Researcher: The target is a FecR protein domain-containing protein from Rhodospirillales: MTLRSRPAAALLASILLTSPAWAADPIGLVKTLSGDATVTRGEQVVPLTAGADLFRDDMVATDADSSLGITFRDDTTLSMGPKSRVALNDFAFDPAHDDVKLGVHMQKGTFSMTSGQTAKLAPDKVSVTTPTMTIGIRGTSFLIEVAGDE

The starting design is a 63-residue minibinder: SKKDEKIIQEFLRIAKKFFEVNQKELDEAPEPDEPEVGIWAKFKDSNGNIRTLTASETLRKRN

Computed backbone of the complex, before any changes:
Amino acid sequence: MTLRSRPAAALLASILLTSPAWAADPIGLVKTLSGDATVTRGEQVVPLTAGADLFRDDMVATDADSSLGITFRDDTTLSMGPKSRVALNDFAFDPAHDDVKLGVHMQKGTFSMTSGQTAKLAPDKVSVTTPTMTIGIRGTSFLIEVAGDE
Amino acid sequence: SKKDEKIIQEFLRIAKKFFEVNQKELDEAPEPDEPEVGIWAKFKDSNGNIRTLTASETLRKRN
């Protein structure tokens, strides 16, 4: 009666372990985490822990009663309150070759962002979007609540 | 329109919080040049036009 159902499980594990590594350097890391948070990377949903690397195109989400702090390689910090989702759309930090940019899309939730080196070197290369608007700042930090749904 | 007004009010709330959070920088920054502390937003209005909203203050207040 023991049918071998391992092929499906092995296939899922293989897919999880074969993340594309197309010259991707981490763009930042989870500095702090309280409660539960996940990253969606392609079609994979992965639980986050403090110290986890983050990559371009990651979608980060926090659960209820949860918060998460991200430190980007340019020292920009992004804090997420409960029930929050952000897409890490774009990042480059190679100031020796004038290649700096930071792009995030805040889909819903509460966020605090503190400016890093990209904002100091090239403030017009920092792009923060929400369902309703594109936001730019010249300053140290800002707080936002995004309702979601366009 | 009413949808456009809601977006404008959303920006005004964000801008108010932005200046509250950056108050220390406004009060403590040296003034060799007066770098502007500011926030702006772009959105597509109900007519399909891109509108720009801006709010700014001098990093050092002079009264």
């Amino acid at each position: 009666m023991t049918l071998r159902s391992r092929p499906a499980a092995a296939l899922l594990a293989s897919i999880l372990l074969t993340s594309p590594a197309w010259a991707a350097d981490p763009i930042g890391l989870v500095k702090t985490l309280s409660g539960d948070a996940t990253v969606t990377r392609g079609e994979q949903v992965v639980p986050l822990t403090a110290g986890a690397d983050l990559f371009r195109d990651d979608m980060v989400a926090t659960d209820a009663d949860s918060s998460l702090g991200i430190t980007f390689r340019d020292d920009t910090t992004l804090s997420m309150g409960p029930k929050s989702r952000v897409a890490l759309n774009d990042f480059a930090f190679d100031p020796a070759h004038d290649d700096v940019k930071l792009g995030v899309h805040m889909q819903k939730g509460t966020f605090s962002m503190t400016s890093g080196q990209t904002a100091k070197l090239a403030p017009d290369k920092v792009s923060v979007t929400t369902p309703t608007m594109t936001i730019g700042i010249r300053g140290t930090s800002f707080l936002i609540e995004v309702a979601g749904d366009e | 329109s009413k949808k456009d007004e809601k977006i404008i009010q959303e920006f005004l709330r964000i801008a108010k919080k932005f200046f509250e959070v950056n108050q220390k920088e406004l009060d403590e920054a040296p003034e060799p040049d007066e770098p502007e502390v500011g926030i702006w937003a772009k959105f597509k209005d109900s007519n399909g036009n891109i509108r720009t909203l801006t709010a700014s203050e001098t990093l050092r207040k002079r009264n």

How does it sit?

Modeller: All structures and outcomes here are computational predictions, not measurements. The binder's first strand pairs with the target's, its G38, W40 and K42 making backbone hydrogen bonds to target R138, G136 and T134. Binder F11, A41 and F43 gather around target M133. Along the binder's first helix, I7 and E10 meet target T132, I14 meets I144, F18 lies against I137, S141 and F142, and N22 and E25 hydrogen-bond around T140.

Researcher: Is the F11D/I14V/A41I/F43W candidate predicted to retain less affinity than the start?

Modeller: Yes, far less, with no reliable placement. Binder F11, A41 and F43 normally surround target M133, so adding charge and bulk there plausibly disrupts a hydrophobic cluster, though no single replacement can be blamed.

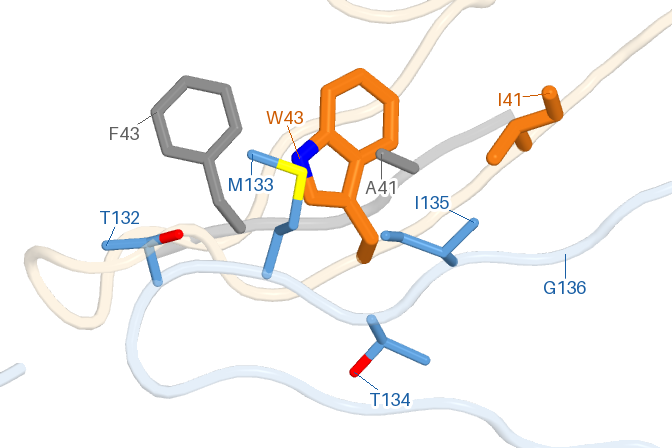
Binder A41I/F43W overlaid on the earlier pose near target M133 and T134, with old side chains gray, new ones orange and target residues blue. Each close-up shows one of several predicted models, with close polar atoms joined by dashes; the text follows the consensus of the predictions, so the two can differ.

Researcher: Is V21I/N22Q/V37P/G38E expected to be deleterious to binding?

Modeller: No, it looks advantageous, and becomes the parent sequence. Binder I21 touches target F142, where V21 touches S141 and L143. Q22 keeps the hydrogen bonds to the target's T140 and S141 backbone and adds one to the T140 side chain, perhaps through longer reach. Positions 37 and 38 keep their contacts. All four replacements share the credit.

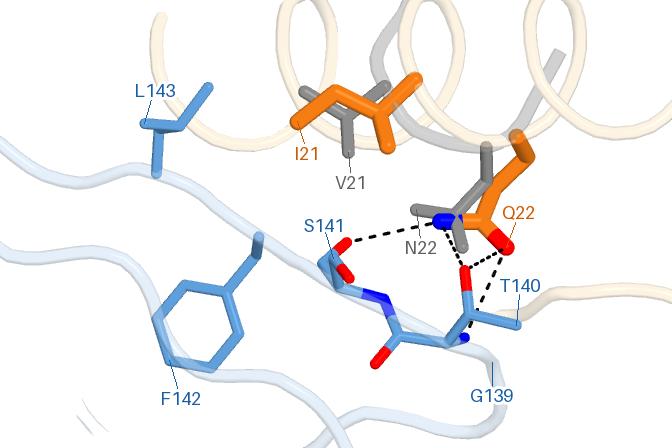
Binder N22Q/V21I beside target T140, S141 and F142.

Researcher: Does F18L/Q22R/A41T/K42R weaken predicted binding?

Modeller: Yes, greatly, and the pose becomes uncertain. It removes both the binder's F18 ring, which spans target I137, G139, S141 and F142, and its hydrogen-bonding Q22 amide. Either loss could matter, as could the strand replacements.

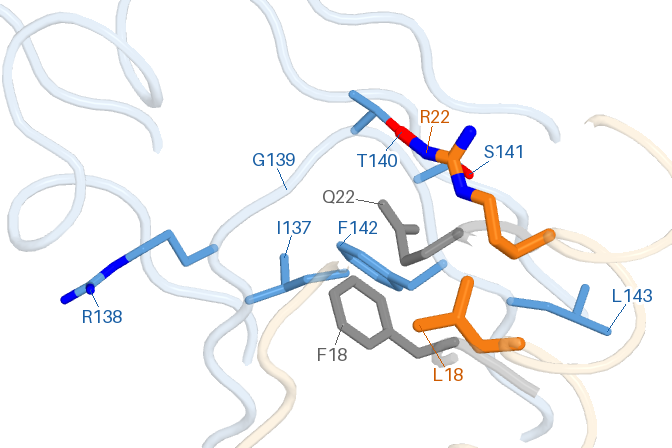
Binder F18L/Q22R near target I137 through L143.

Researcher: Is L12E/R13K a weaker or stronger partner in the model?

Modeller: Much weaker, it appears, with no dependable pose. Neither binder position steadily touches the target in the parent sequence, so contacts don't explain it. Charging L12 might destabilise the binder's own fold.

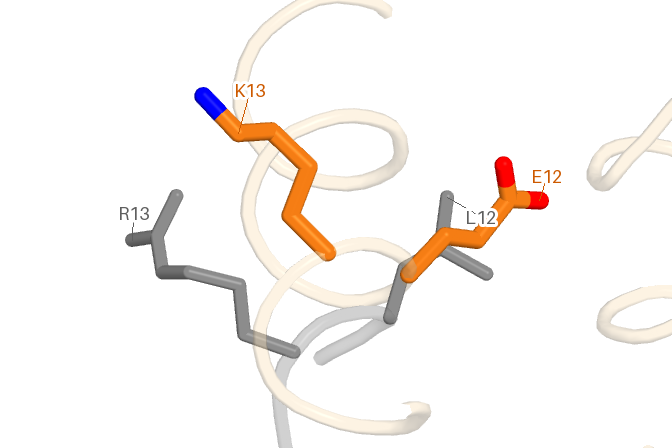
Binder L12E/R13K overlaid on the earlier pose, with no target residue close enough to draw.

Researcher: Characterise the predicted effect of F18A/F43L.

Modeller: Very unfavourable: the binder cannot be placed with confidence. It gives up the ring against target I137 and F142 and the ring against M133. Smaller side chains presumably leave those hydrophobic surfaces poorly covered.

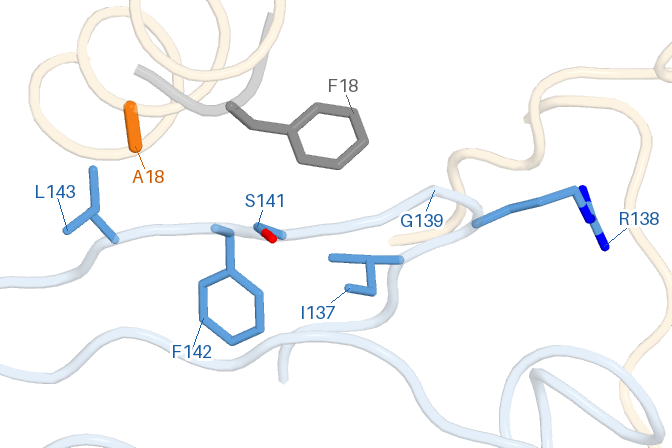
Binder F18A overlaid on the earlier pose near target I137, S141 and F142.

Researcher: Does F11W/E25L retain less predicted affinity than the parent sequence?

Modeller: Yes, less. Binder W11 still lies against target M133, but leucine cannot make E25's hydrogen bond and only grazes T140 and S141. Binder F18 also loses target I137. The missing polar contact is a plausible cause, though the larger ring may contribute.

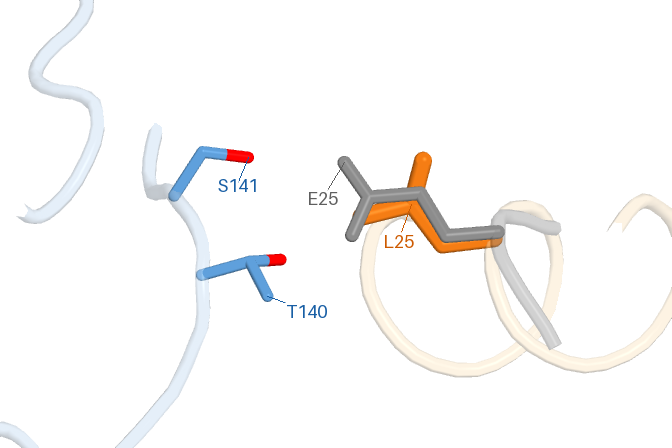
Binder E25L beside target T140 and S141.

Researcher: Is E34S/P35I/E38A/A55V modelled as deleterious?

Modeller: Yes, severely. Binder A38 keeps the backbone pairing with target R138, position 35 loses only a faint touch there, and positions 34 and 55 stay out of contact. That hardly explains the drop, though removing acidic residues may lessen attraction to the arginine.

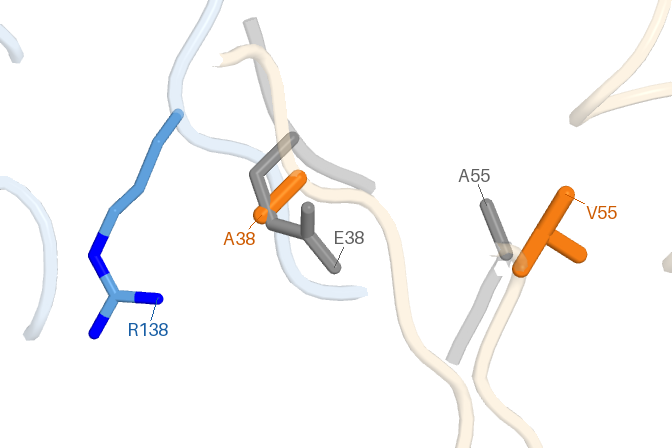
Binder E38A/A55V, with target R138.

Researcher: Does K6R/A55F weaken computed binding?

Modeller: No, it strengthens it, and both replacements join the parent sequence. Neither binder position has a lasting target contact before or after, so any benefit is presumably indirect, perhaps through the binder's fold.

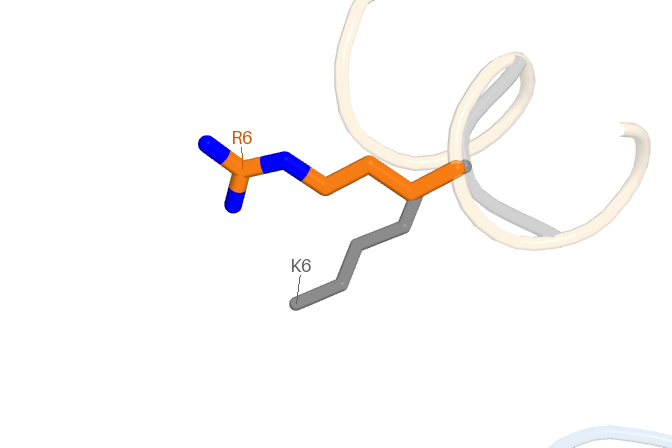
Binder K6R, with no target residue close enough to draw.

Researcher: Is R13K/P35V/N47D/E57A predicted to be a weaker or stronger partner?

Modeller: Stronger, it appears, and it becomes the parent sequence. None of the new residues steadily meets the target, and the binder even loses P35's contact and E38's salt bridge with target R138, so contacts don't account for the gain. Since R13K is tolerated here, L12E is the likelier culprit in that earlier pair.

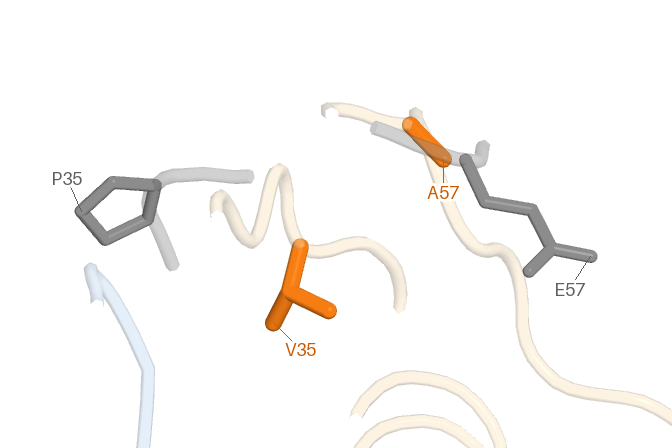
Binder P35V/E57A, the old binder overlaid on the new pose, with no target residue close enough to draw.

Researcher: Characterise the modelled effect of I14L/F18W/I21K/E38F.

Modeller: Strongly unfavourable, despite added contacts. Binder L14 gains target I135, W18 and F38 touch R138, and W18 hydrogen-bonds to the S141 backbone. However, K21 trades target F142 and L143 for S141, and binder K17 loses L143. Uncovering that hydrophobic patch may outweigh the additions.

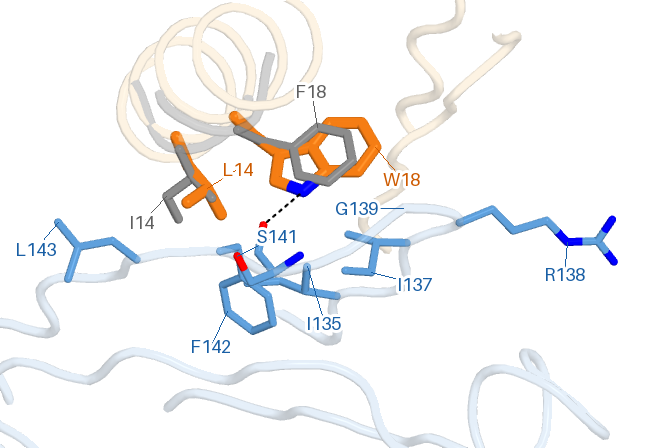
Binder F18W/I14L near target I135, I137, R138 and F142.

Researcher: Is Q22E/F43E expected to retain less affinity?

Modeller: Yes, far less. Glutamate lacks the amide hydrogens that glutamine can donate, and binder E22 merely brushes target S141, its hydrogen bonds gone. E43 leaves M133, a poor partner for a charge. Binder K17, I21 and E25 lose contacts too, suggesting the helix loosens.

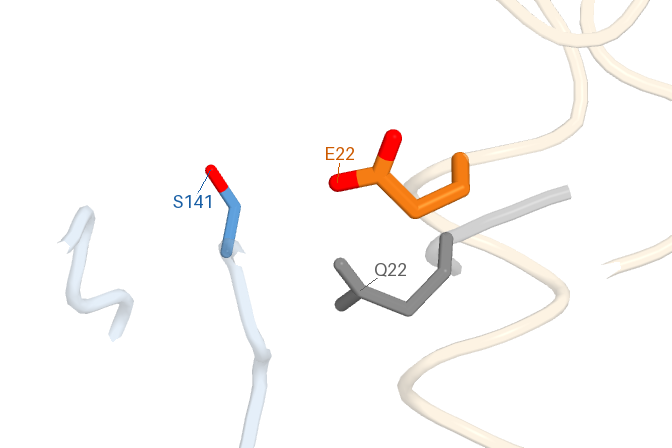
Binder Q22E beside target S141, the old binder overlaid on the new pose.

Researcher: Is E10R/K17R/E38D/A41P deleterious in the prediction?

Modeller: Yes, heavily, and no trustworthy pose emerges. Binder E10, which hydrogen-bonds to target T132, reverses charge. Proline at 41, beside target M133, could also distort the pairing strand, but the causes cannot be separated.

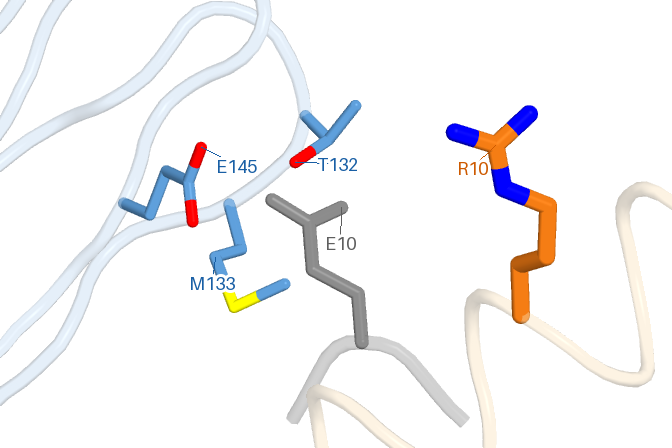
Binder E10R overlaid on the earlier pose near target T132, M133 and E145.

Researcher: Does E10D/I14Y/F18Y/A41S weaken predicted binding?

Modeller: Yes, it does. Binder Y14, Y18 and S41 gain hydrogen bonds to the target backbone at E145, R138 and T134, and E38 regains its salt bridge. But the shorter D10 loses target T132, S41 leaves M133, and binder I21 loses F142. The new polar contacts apparently don't compensate.

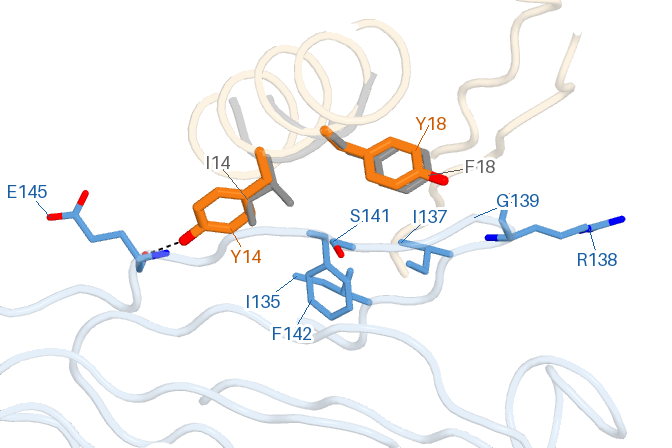
Binder F18Y/I14Y near target I135, I137, R138, F142 and E145.

Researcher: Is I7T/I21L/Q22W/I39V a weaker or stronger modelled partner?

Modeller: Far weaker, it appears. Binder W22 rests on target G139 and T140 without glutamine's hydrogen bonds. The smaller T7 scarcely reaches T132 and V39 loses I135, while L21 keeps F142 and L143. Extra contacts from binder E36 and E38 to target R138 seem unable to offset the losses.

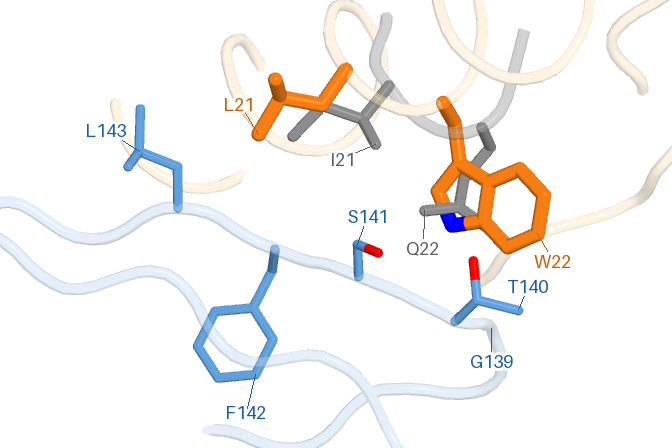
Binder Q22W/I21L beside target G139, T140, F142 and L143.

Researcher: Characterise the computed effect of K17N/F18Y/Q22N/K42L.

Modeller: Very unfavourable. Binder N17 only skims target L143, and N22 loses the hydrogen bonds at T140 and S141. Asparagine bonds there in the starting design, so its neighbours probably matter as well as its length. Binder Y18 bonds to the target's R138 and G139 backbone, L42 keeps the strand pairing, and E38's salt bridge returns, without rescuing the candidate.

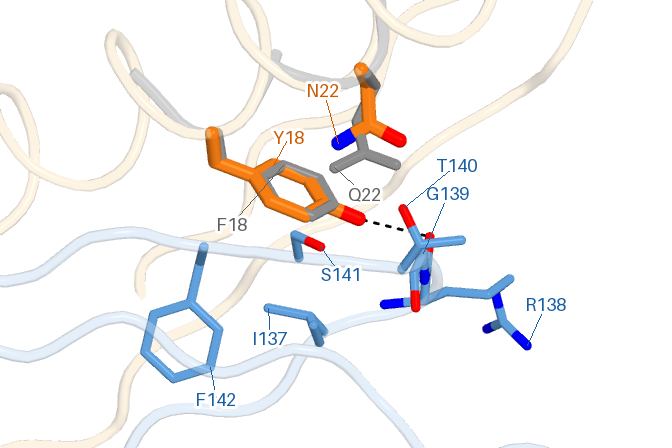
Binder F18Y/Q22N near target I137 through F142.

Researcher: Does E25L/K42Q retain less predicted affinity?

Modeller: Yes, less, even with binder E38 bridging to target R138. Q42 preserves the backbone pairing with T134, while L25 again forfeits the T140 hydrogen bond. Both candidates carrying E25L decline, which suggests that bond matters, though the replacement never appears alone.

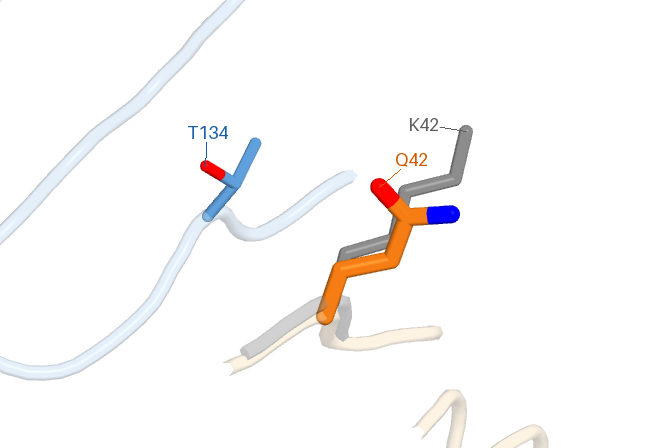
Binder K42Q beside target T134.

Researcher: Which design is best overall?

Modeller: The parent sequence carrying K6R/R13K/V21I/N22Q/P35V/V37P/G38E/N47D/A55F/E57A, predicted to bind far better than the start, with a confidently modelled interface: SKKDERIIQEFLKIAKKFFEIQQKELDEAPEPDEVEPEIWAKFKDSDGNIRTLTFSATLRKRN

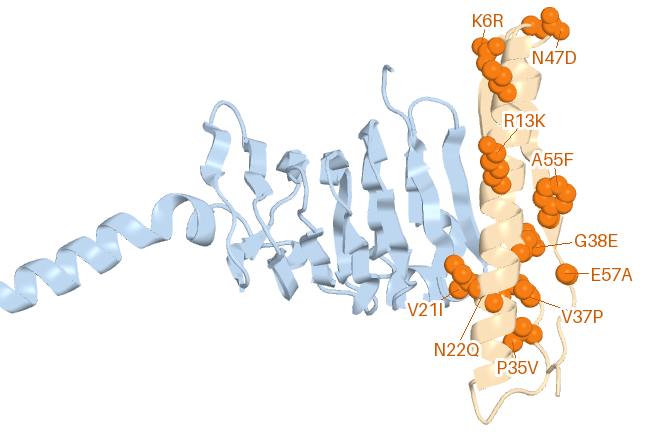
The final complex, target pale blue and binder pale orange, with side chains that differ from the start as orange spheres.

Researcher: What does this target want from a binder?

Modeller: The predictions favour a strand pairing with target T134, G136 and R138 through the backbone of binder positions 42, 40 and 38, with hydrophobic cover alongside. That means binder F11, A41 and F43 around target M133, I39 against I135 and I137, F18 across I137 and F142, and I14, I21 and the long K17 side chain over F142 through I144. At the ends they favour hydrogen-bonding side chains: binder E10, beside I7, for target T132, and Q22 and E25 for the T140 region.

They disfavour shrinking or charging the hydrophobic anchors, losing those hydrogen bonds, proline within the strand, and probably charge at binder L12. More contacts, including the salt bridge to target R138, don't guarantee better predicted binding, and residues outside the interface matter too. Because replacements always come in groups, each individual preference remains an inference.